Side-chain substitutions in a minibinder against an Enterobacterales GIY-YIG nuclease family protein

The binder covered a surface of its target, a GIY-YIG nuclease family protein from Enterobacterales, where a helix and neighbouring strands formed a hydrophobic patch bordered by charged residues. Every effect on binding described here, like every structure, was computed rather than measured.

Target sequence: MMEHLYIAKVRNIHTGTCYVKLGYSSNVIQRMKQLITHNIHFEYSEFQLFEHESKLIGYIHDERRVHNLFSRFRAGIRKNVMPDGNTECYDSLYRHDITTQLEKIGYHCIYDEAVEVMNPVNMFIWQ

Starting binder sequence: MFNMREYESLVRLVAFLYVRAEKNGTPRQRFRFFRLVMALLKEMDEEQGREFLKEFKREIRRRRRRR

Predicted structure:
Amino acid sequence: MMEHLYIAKVRNIHTGTCYVKLGYSSNVIQRMKQLITHNIHFEYSEFQLFEHESKLIGYIHDERRVHNLFSRFRAGIRKNVMPDGNTECYDSLYRHDITTQLEKIGYHCIYDEAVEVMNPVNMFIWQ
Amino acid sequence: MFNMREYESLVRLVAFLYVRAEKNGTPRQRFRFFRLVMALLKEMDEEQGREFLKEFKREIRRRRRRR
Repeated sequence: MMEHLYIAKVRNIHTGTCYVKLGYSSNVIQRMKQLITHNIHFEYSEFQLFEHESKLIGYIHDERRVHNLFSRFRAGIRKNVMPDGNTECYDSLYRHDITTQLEKIGYHCIYDEAVEVMNPVNMFIWQ
Repeated sequence: MFNMREYESLVRLVAFLYVRAEKNGTPRQRFRFFRLVMALLKEMDEEQGREFLKEFKREIRRRRRRR
């Protein structure tokens, strides 16, 4: 089993409003596909994946901890608008603060889509 | 089913994880990843699947060329 925490930019295609989503998955490919196909009102981009420096399991507890720290800043998106992960979104301004908390807990970014797009000639595989 | 930007994001992520599993994964992990890719293709029509595989192979090649 391969657990990941992920962060993505989420844009409401009708209003242009942007959010940041923090999520957990034991199957990040299937999760990304679900987010794309079930959240038809939103565009997902700028994906980041995180792995813990020493843990192999229990990422979901750390995700909950970070969500609890930011709970008063949740975007309040209704489930009928965003069926998957509506309670996991925040104002886009909090992306760096959330990432900082993940790093403090011991997570590091193993995949950063924005960097991958900007540097197509220099592809690296980091551990 | 996918917009262009989301499709490209999915291809990039899948290629990254594939090469990572190829270099650092166990045979079981590589097989599990293969099954996930096949499940993705099953959700696509013939044209989408063909384009996905074309871009997937391109991304894999780019990630393998590194030093």

The 67-residue binder had three helices. The first lay across target Ile29, Met32, Ile36, Leu49, Ile110 and Tyr111, the second met target Asn27, Ile29 and Lys33, and the third reached target Glu116. Each mutant was compared with its parent, the best design at that point. Residues below belong to the binder unless assigned to the target.

(1) The first mutant had aspartate in place of Glu6, lysine in place of Arg32 and methionine in place of Arg62. Glu6 had rested against target Ile36, Arg32 had grazed target Ser26 and Asn27, and Arg62 had no lasting contact. Predicted binding was essentially unchanged, and the parent was kept. Asp6 only brushed target Ile36 and the other two had no partner, suggesting that the diminished contacts mattered little.

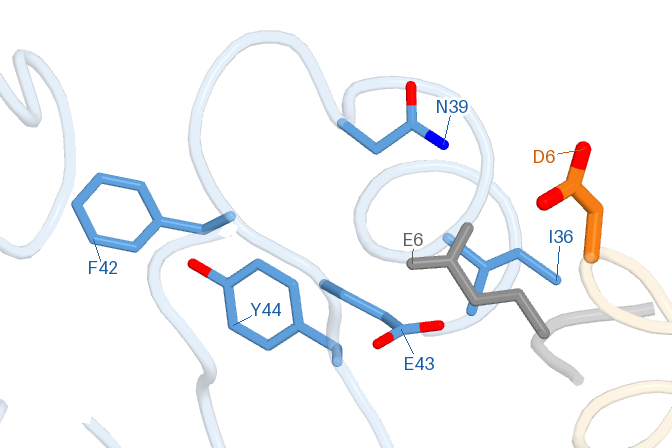
Aspartate (orange) in place of Glu6 (gray), with target residues including Ile36 and Tyr44 in blue. These views use one predicted model apiece and draw its polar contacts as dashes; the text counts only contacts that most of the models share.

(2) Arginine was put in place of Ser9, which had hydrogen-bonded to target Glu113, and methionine in place of Arg63, which had paired with target Glu116. Predicted binding was stronger, and this mutant became the parent. Arg9 formed a salt bridge with target Glu113 and a hydrogen bond to the backbone of target Tyr44, which probably outweighed the salt bridges lost at positions 5, 12 and 63.

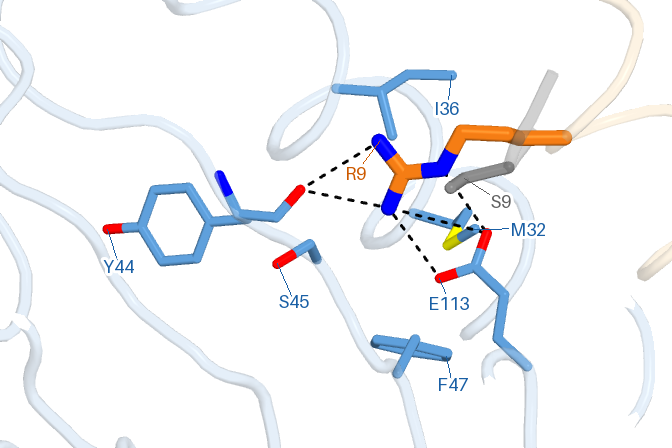
Arginine in place of Ser9, with target Tyr44 and Glu113.

(3) This mutant carried lysine in place of Arg9, leucine in place of Phe16 and histidine in place of Leu40. Arg9 had linked target Tyr44 and Glu113, Phe16 had covered target Ile110 and Tyr111, and Leu40 had touched target Lys33. Predicted binding was greatly reduced. No reliable arrangement of the complex emerged, so contacts could not explain the loss.

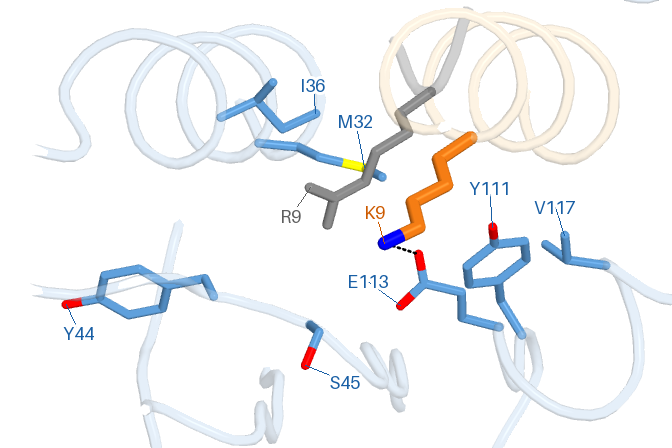
Lysine in place of Arg9, with target Tyr44 and Glu113.

(4) Phenylalanine was introduced in place of Leu13, tyrosine in place of Arg20 and glutamine in place of Leu36. On the target, Leu13 had contacted Met32, Leu49 and Tyr111, Arg20 had engaged Glu51 and Ile110, and Leu36 had grazed Asn27 and Ile29. The mutant was predicted to bind more tightly and was carried forward. Phe13 additionally reached target Val28, Tyr20 hydrogen-bonded to target Glu51 while lying against target Ile110, and Gln36 settled against target Asn27. The two rings plausibly covered the patch more fully, although no substitution was tested alone.

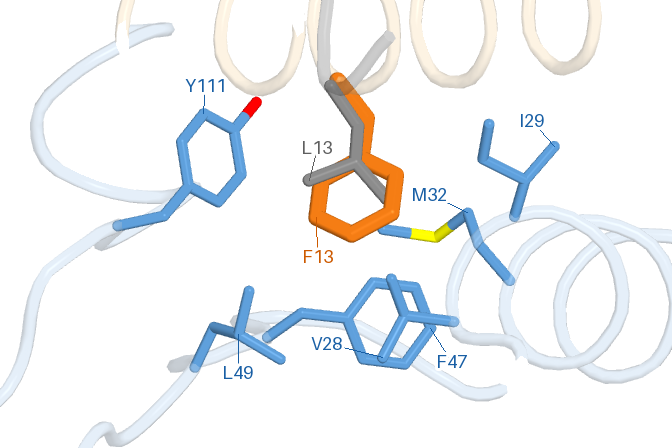
Phenylalanine in place of Leu13, with target Val28, Met32, Leu49 and Tyr111.

(5) Next came arginine in place of Tyr20, isoleucine in place of Glu43 and glutamate in place of Arg66. Tyr20 had met target Glu51 and Ile110, while the others had formed salt bridges with target Lys33 and Glu116, respectively. Predicted binding was weaker. Arg20 paired with target Glu51, but this apparently did not compensate for losing the ring and both earlier bridges.

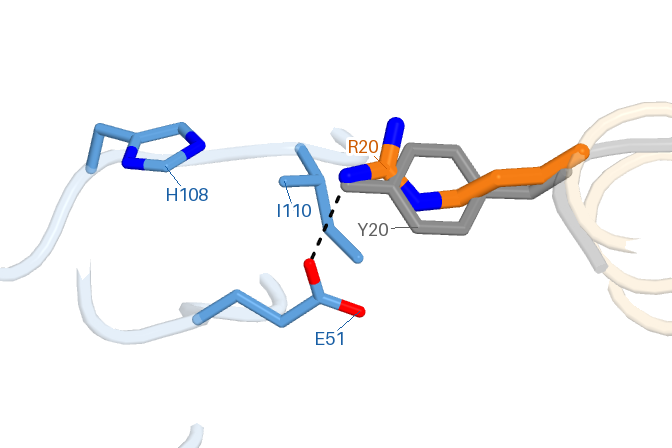
Arginine in place of Tyr20, with target Glu51, His108 and Ile110.

(6) The substitutions were isoleucine in place of Phe16, tryptophan in place of Phe33 and isoleucine in place of Gln36. On the target, Phe16 had touched Ile110 and Tyr111, Phe33 had met Met2 and Ile29, and Gln36 had adjoined Asn27. By the model, the mutant was less likely to bind. Trp33 added target Val28 and Ile36 moved to target Ile29, but Ile16 left target Ile110. Leu10 and Val14 also lost contacts, suggesting a less well seated first helix.

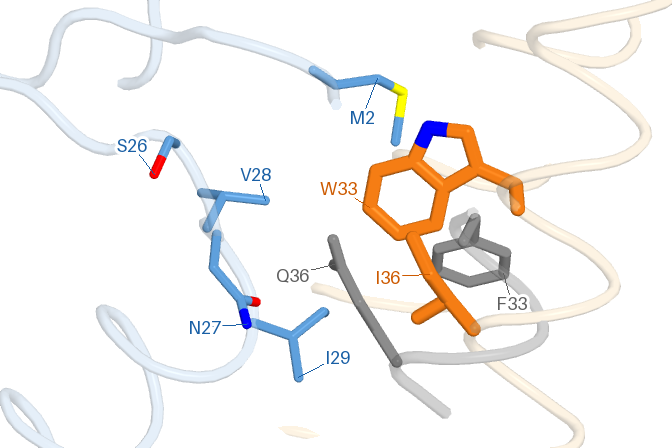
Tryptophan in place of Phe33 and isoleucine in place of Gln36, with target Met2, Asn27, Val28 and Ile29.

(7) The third helix received leucine in place of Phe56, valine in place of Ile60 and arginine in place of Met63. Only Met63 had reached the target, lightly, at its Glu116. Predicted binding improved, and all three substitutions were retained. Arg63 restored the salt bridge with target Glu116, a likely contributor, although the other two may have altered the binder's own packing.

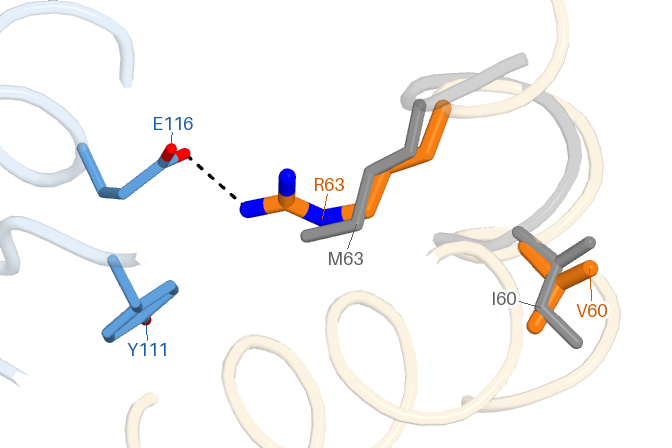
Arginine in place of Met63 and valine in place of Ile60, with target Tyr111 and Glu116.

(8) Leucine was tried in place of Val37, which had brushed target Ile29, together with proline in place of Asp45, a loop residue without a target partner. This mutant was predicted to bind more tightly and became the parent. Its contacts were unchanged and did not explain the gain; proline may have stiffened the loop.

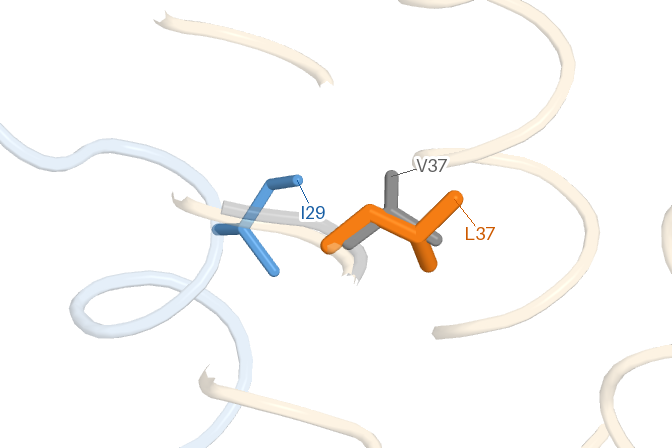
Leucine in place of Val37, with target Ile29.

(9) This mutant had glycine in place of Arg9, leucine in place of Phe16 and glutamate in place of Arg28. On the target, Arg9 had engaged Ile36, Tyr44 and Glu113, Phe16 had covered Ile110 and Tyr111, and Arg28 had grazed Met1. Predicted binding was much weaker, and the binder could not be placed with confidence. As in mutant 3, replacing Arg9 and Phe16 together may have unmoored the first helix.

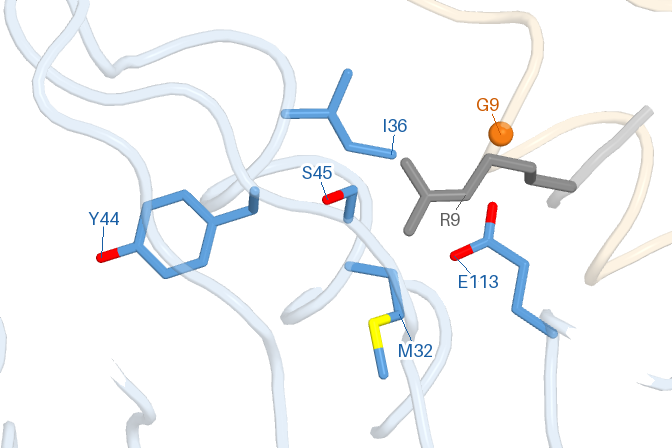
Glycine in place of Arg9, with target Ile36, Tyr44 and Glu113.

(10) Methionine in place of Tyr7 and leucine in place of Ala21 accompanied glutamate in place of Arg28. Only Arg28 had made contact, faintly, with target Met1. Predicted binding was stronger, giving a new parent. Glu28 and Gln36 gained hydrogen bonds to the target backbone at Met1 and Ser26, respectively, and Leu21 brushed target Met2. These additions may have outweighed packing lost by Leu10 and Leu17.

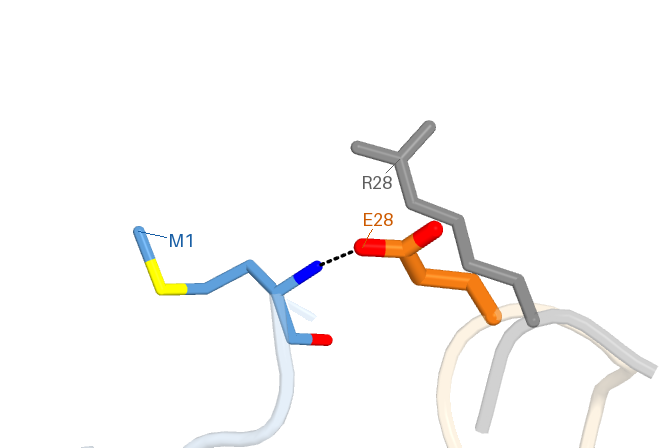
Glutamate in place of Arg28, with target Met1.

(11) Tyrosine was put in place of Phe13, valine in place of Glu43 and phenylalanine in place of Arg63. Phe13 had sat among target Val28, Met32, Phe47, Leu49 and Tyr111, and the others had paired with target Lys33 and Glu116. Predicted binding was reduced. Tyr13 kept those neighbours and hydrogen-bonded to the backbone of target Val28, but both salt bridges disappeared from positions 43 and 63, possibly accounting for the decline.

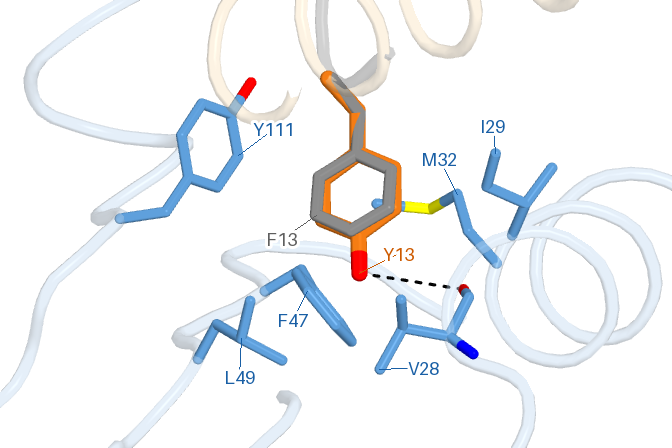
Tyrosine in place of Phe13, with target Val28, Met32 and Phe47.

(12) Tyrosine in place of Phe13 was next combined with glutamine in place of Leu40 and glutamate in place of Arg62. Phe13 had filled the same pocket, Leu40 had touched target Ile29 and Lys33, and Arg62 had skimmed target Pro120 to Asn122. The mutant was predicted to bind more weakly. Tyr13 repeated its hydrogen bond, and Gln40 formed one with target Lys33. Burying a hydroxyl may have cost more than its bond returned, although neither Tyr13 mutant isolated this effect.

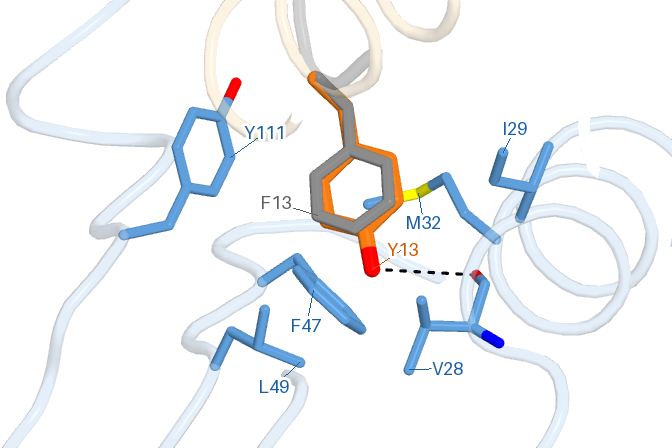
Tyrosine in place of Phe13, with target Val28, Leu49 and Tyr111.

(13) Tryptophan went in place of Phe16, which had covered target Ile110 and Tyr111, and methionine in place of Tyr20, which had met target Glu51 and Ile110. The model rated this mutant less likely to bind. Trp16 added target Leu49, but Met20 made no lasting contact, which seemed the likelier cause.

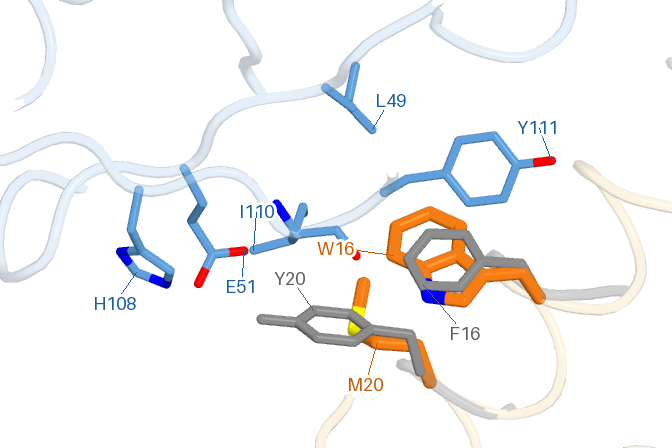
Tryptophan in place of Phe16 and methionine in place of Tyr20, with target Leu49, Glu51, Ile110 and Tyr111.

(14) This mutant combined threonine in place of Arg9 with methionine in place of both Phe16 and Gln36. The first two had held the contacts described for mutant 9, and Gln36 had hydrogen-bonded to the target backbone at Ser26, Val28 and Ile29. Predicted binding was sharply reduced, and no dependable complex was obtained. Arg9 and Phe16 had again been removed together, and methionine's inability to replace the amide's hydrogen bonds may have compounded the loss.

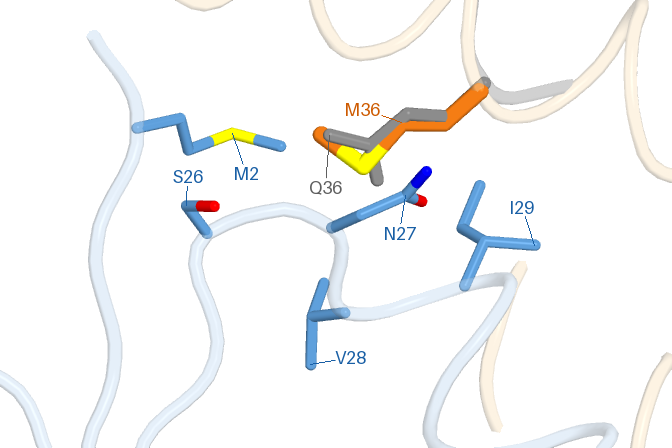
Methionine in place of Gln36, laid onto the parent's pose, with target Ser26, Val28 and Ile29.

(15) Methionine was tried in place of Leu37 and lysine in place of Arg62, which had lightly touched target Ile29 and target Pro120 to Asn122, respectively. Predicted binding stayed about the same, and the parent was kept. Met37 grazed target Ile29 and Lys62 grazed target Val121, consistent with conservative changes at the periphery.

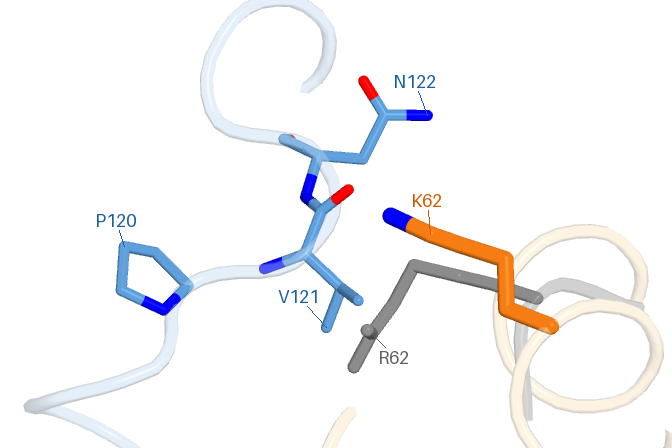
Lysine in place of Arg62, with target Pro120, Val121 and Asn122.

(16) The substitutions were tyrosine in place of Phe2, leucine in place of Tyr20 and glutamine in place of Arg67. Phe2 had rested on target Lys33 and Thr37, Tyr20 had engaged target Glu51 and Ile110, and Arg67 had no partner. Predicted binding was weaker. Tyr2 preserved its contacts, whereas Leu20 lost target Glu51 and scarcely reached target Ile110, again pointing to the value of Tyr20.

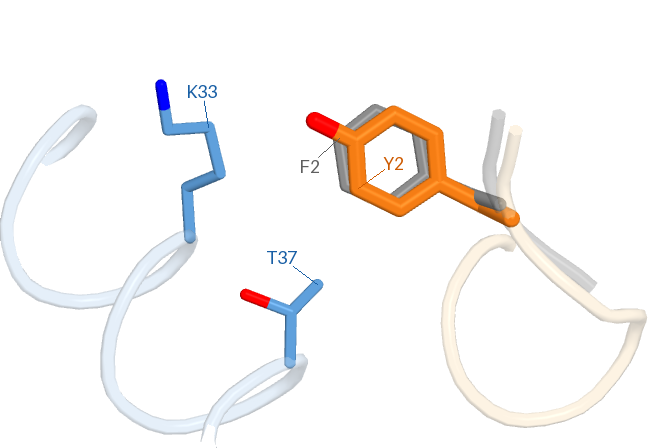
Tyrosine in place of Phe2, with target Lys33 and Thr37.

The best design overall was mutant 10, which also inherited the changes of mutants 2, 4, 7 and 8, with position 63 returned to arginine. It was predicted to bind far more tightly than the starting design, through a confidently modelled interface.

Final binder sequence: MFNMREMERLVRFVAFLYVYLEKNGTPEQRFRFFRQLMALLKEMPEEQGREFLKELKREVRRRRRRR

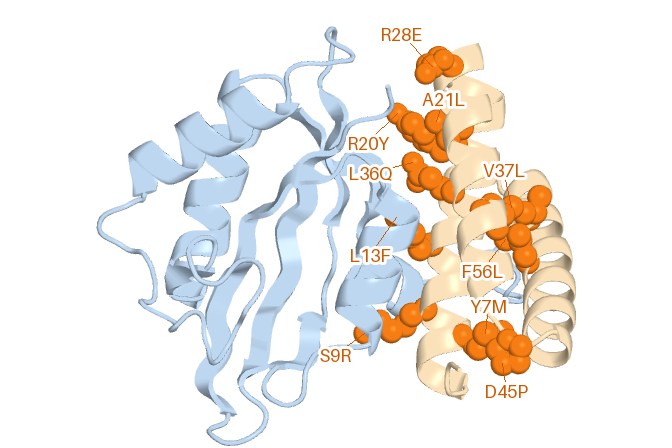
The final complex, with the target in pale blue, the binder in pale orange and side chains differing from the start as orange spheres.

The predictions favoured a first helix bearing Phe13 in the hydrophobic pocket, Phe16 over target Ile110 and Tyr111, Tyr20 hydrogen-bonded to target Glu51, and the long, positive Arg9 spanning target Tyr44 and Glu113. Around this core they favoured Glu28 and Gln36 for hydrogen bonds to the target backbone, a nonpolar Leu40, and Glu43 and Arg63 opposite target Lys33 and Glu116. They disfavoured a hydroxyl at position 13, non-aromatic residues at position 20, loss of the bordering salt bridges and, above all, replacing Arg9 and Phe16 together. Because substitutions always came in groups, these preferences remained inferences.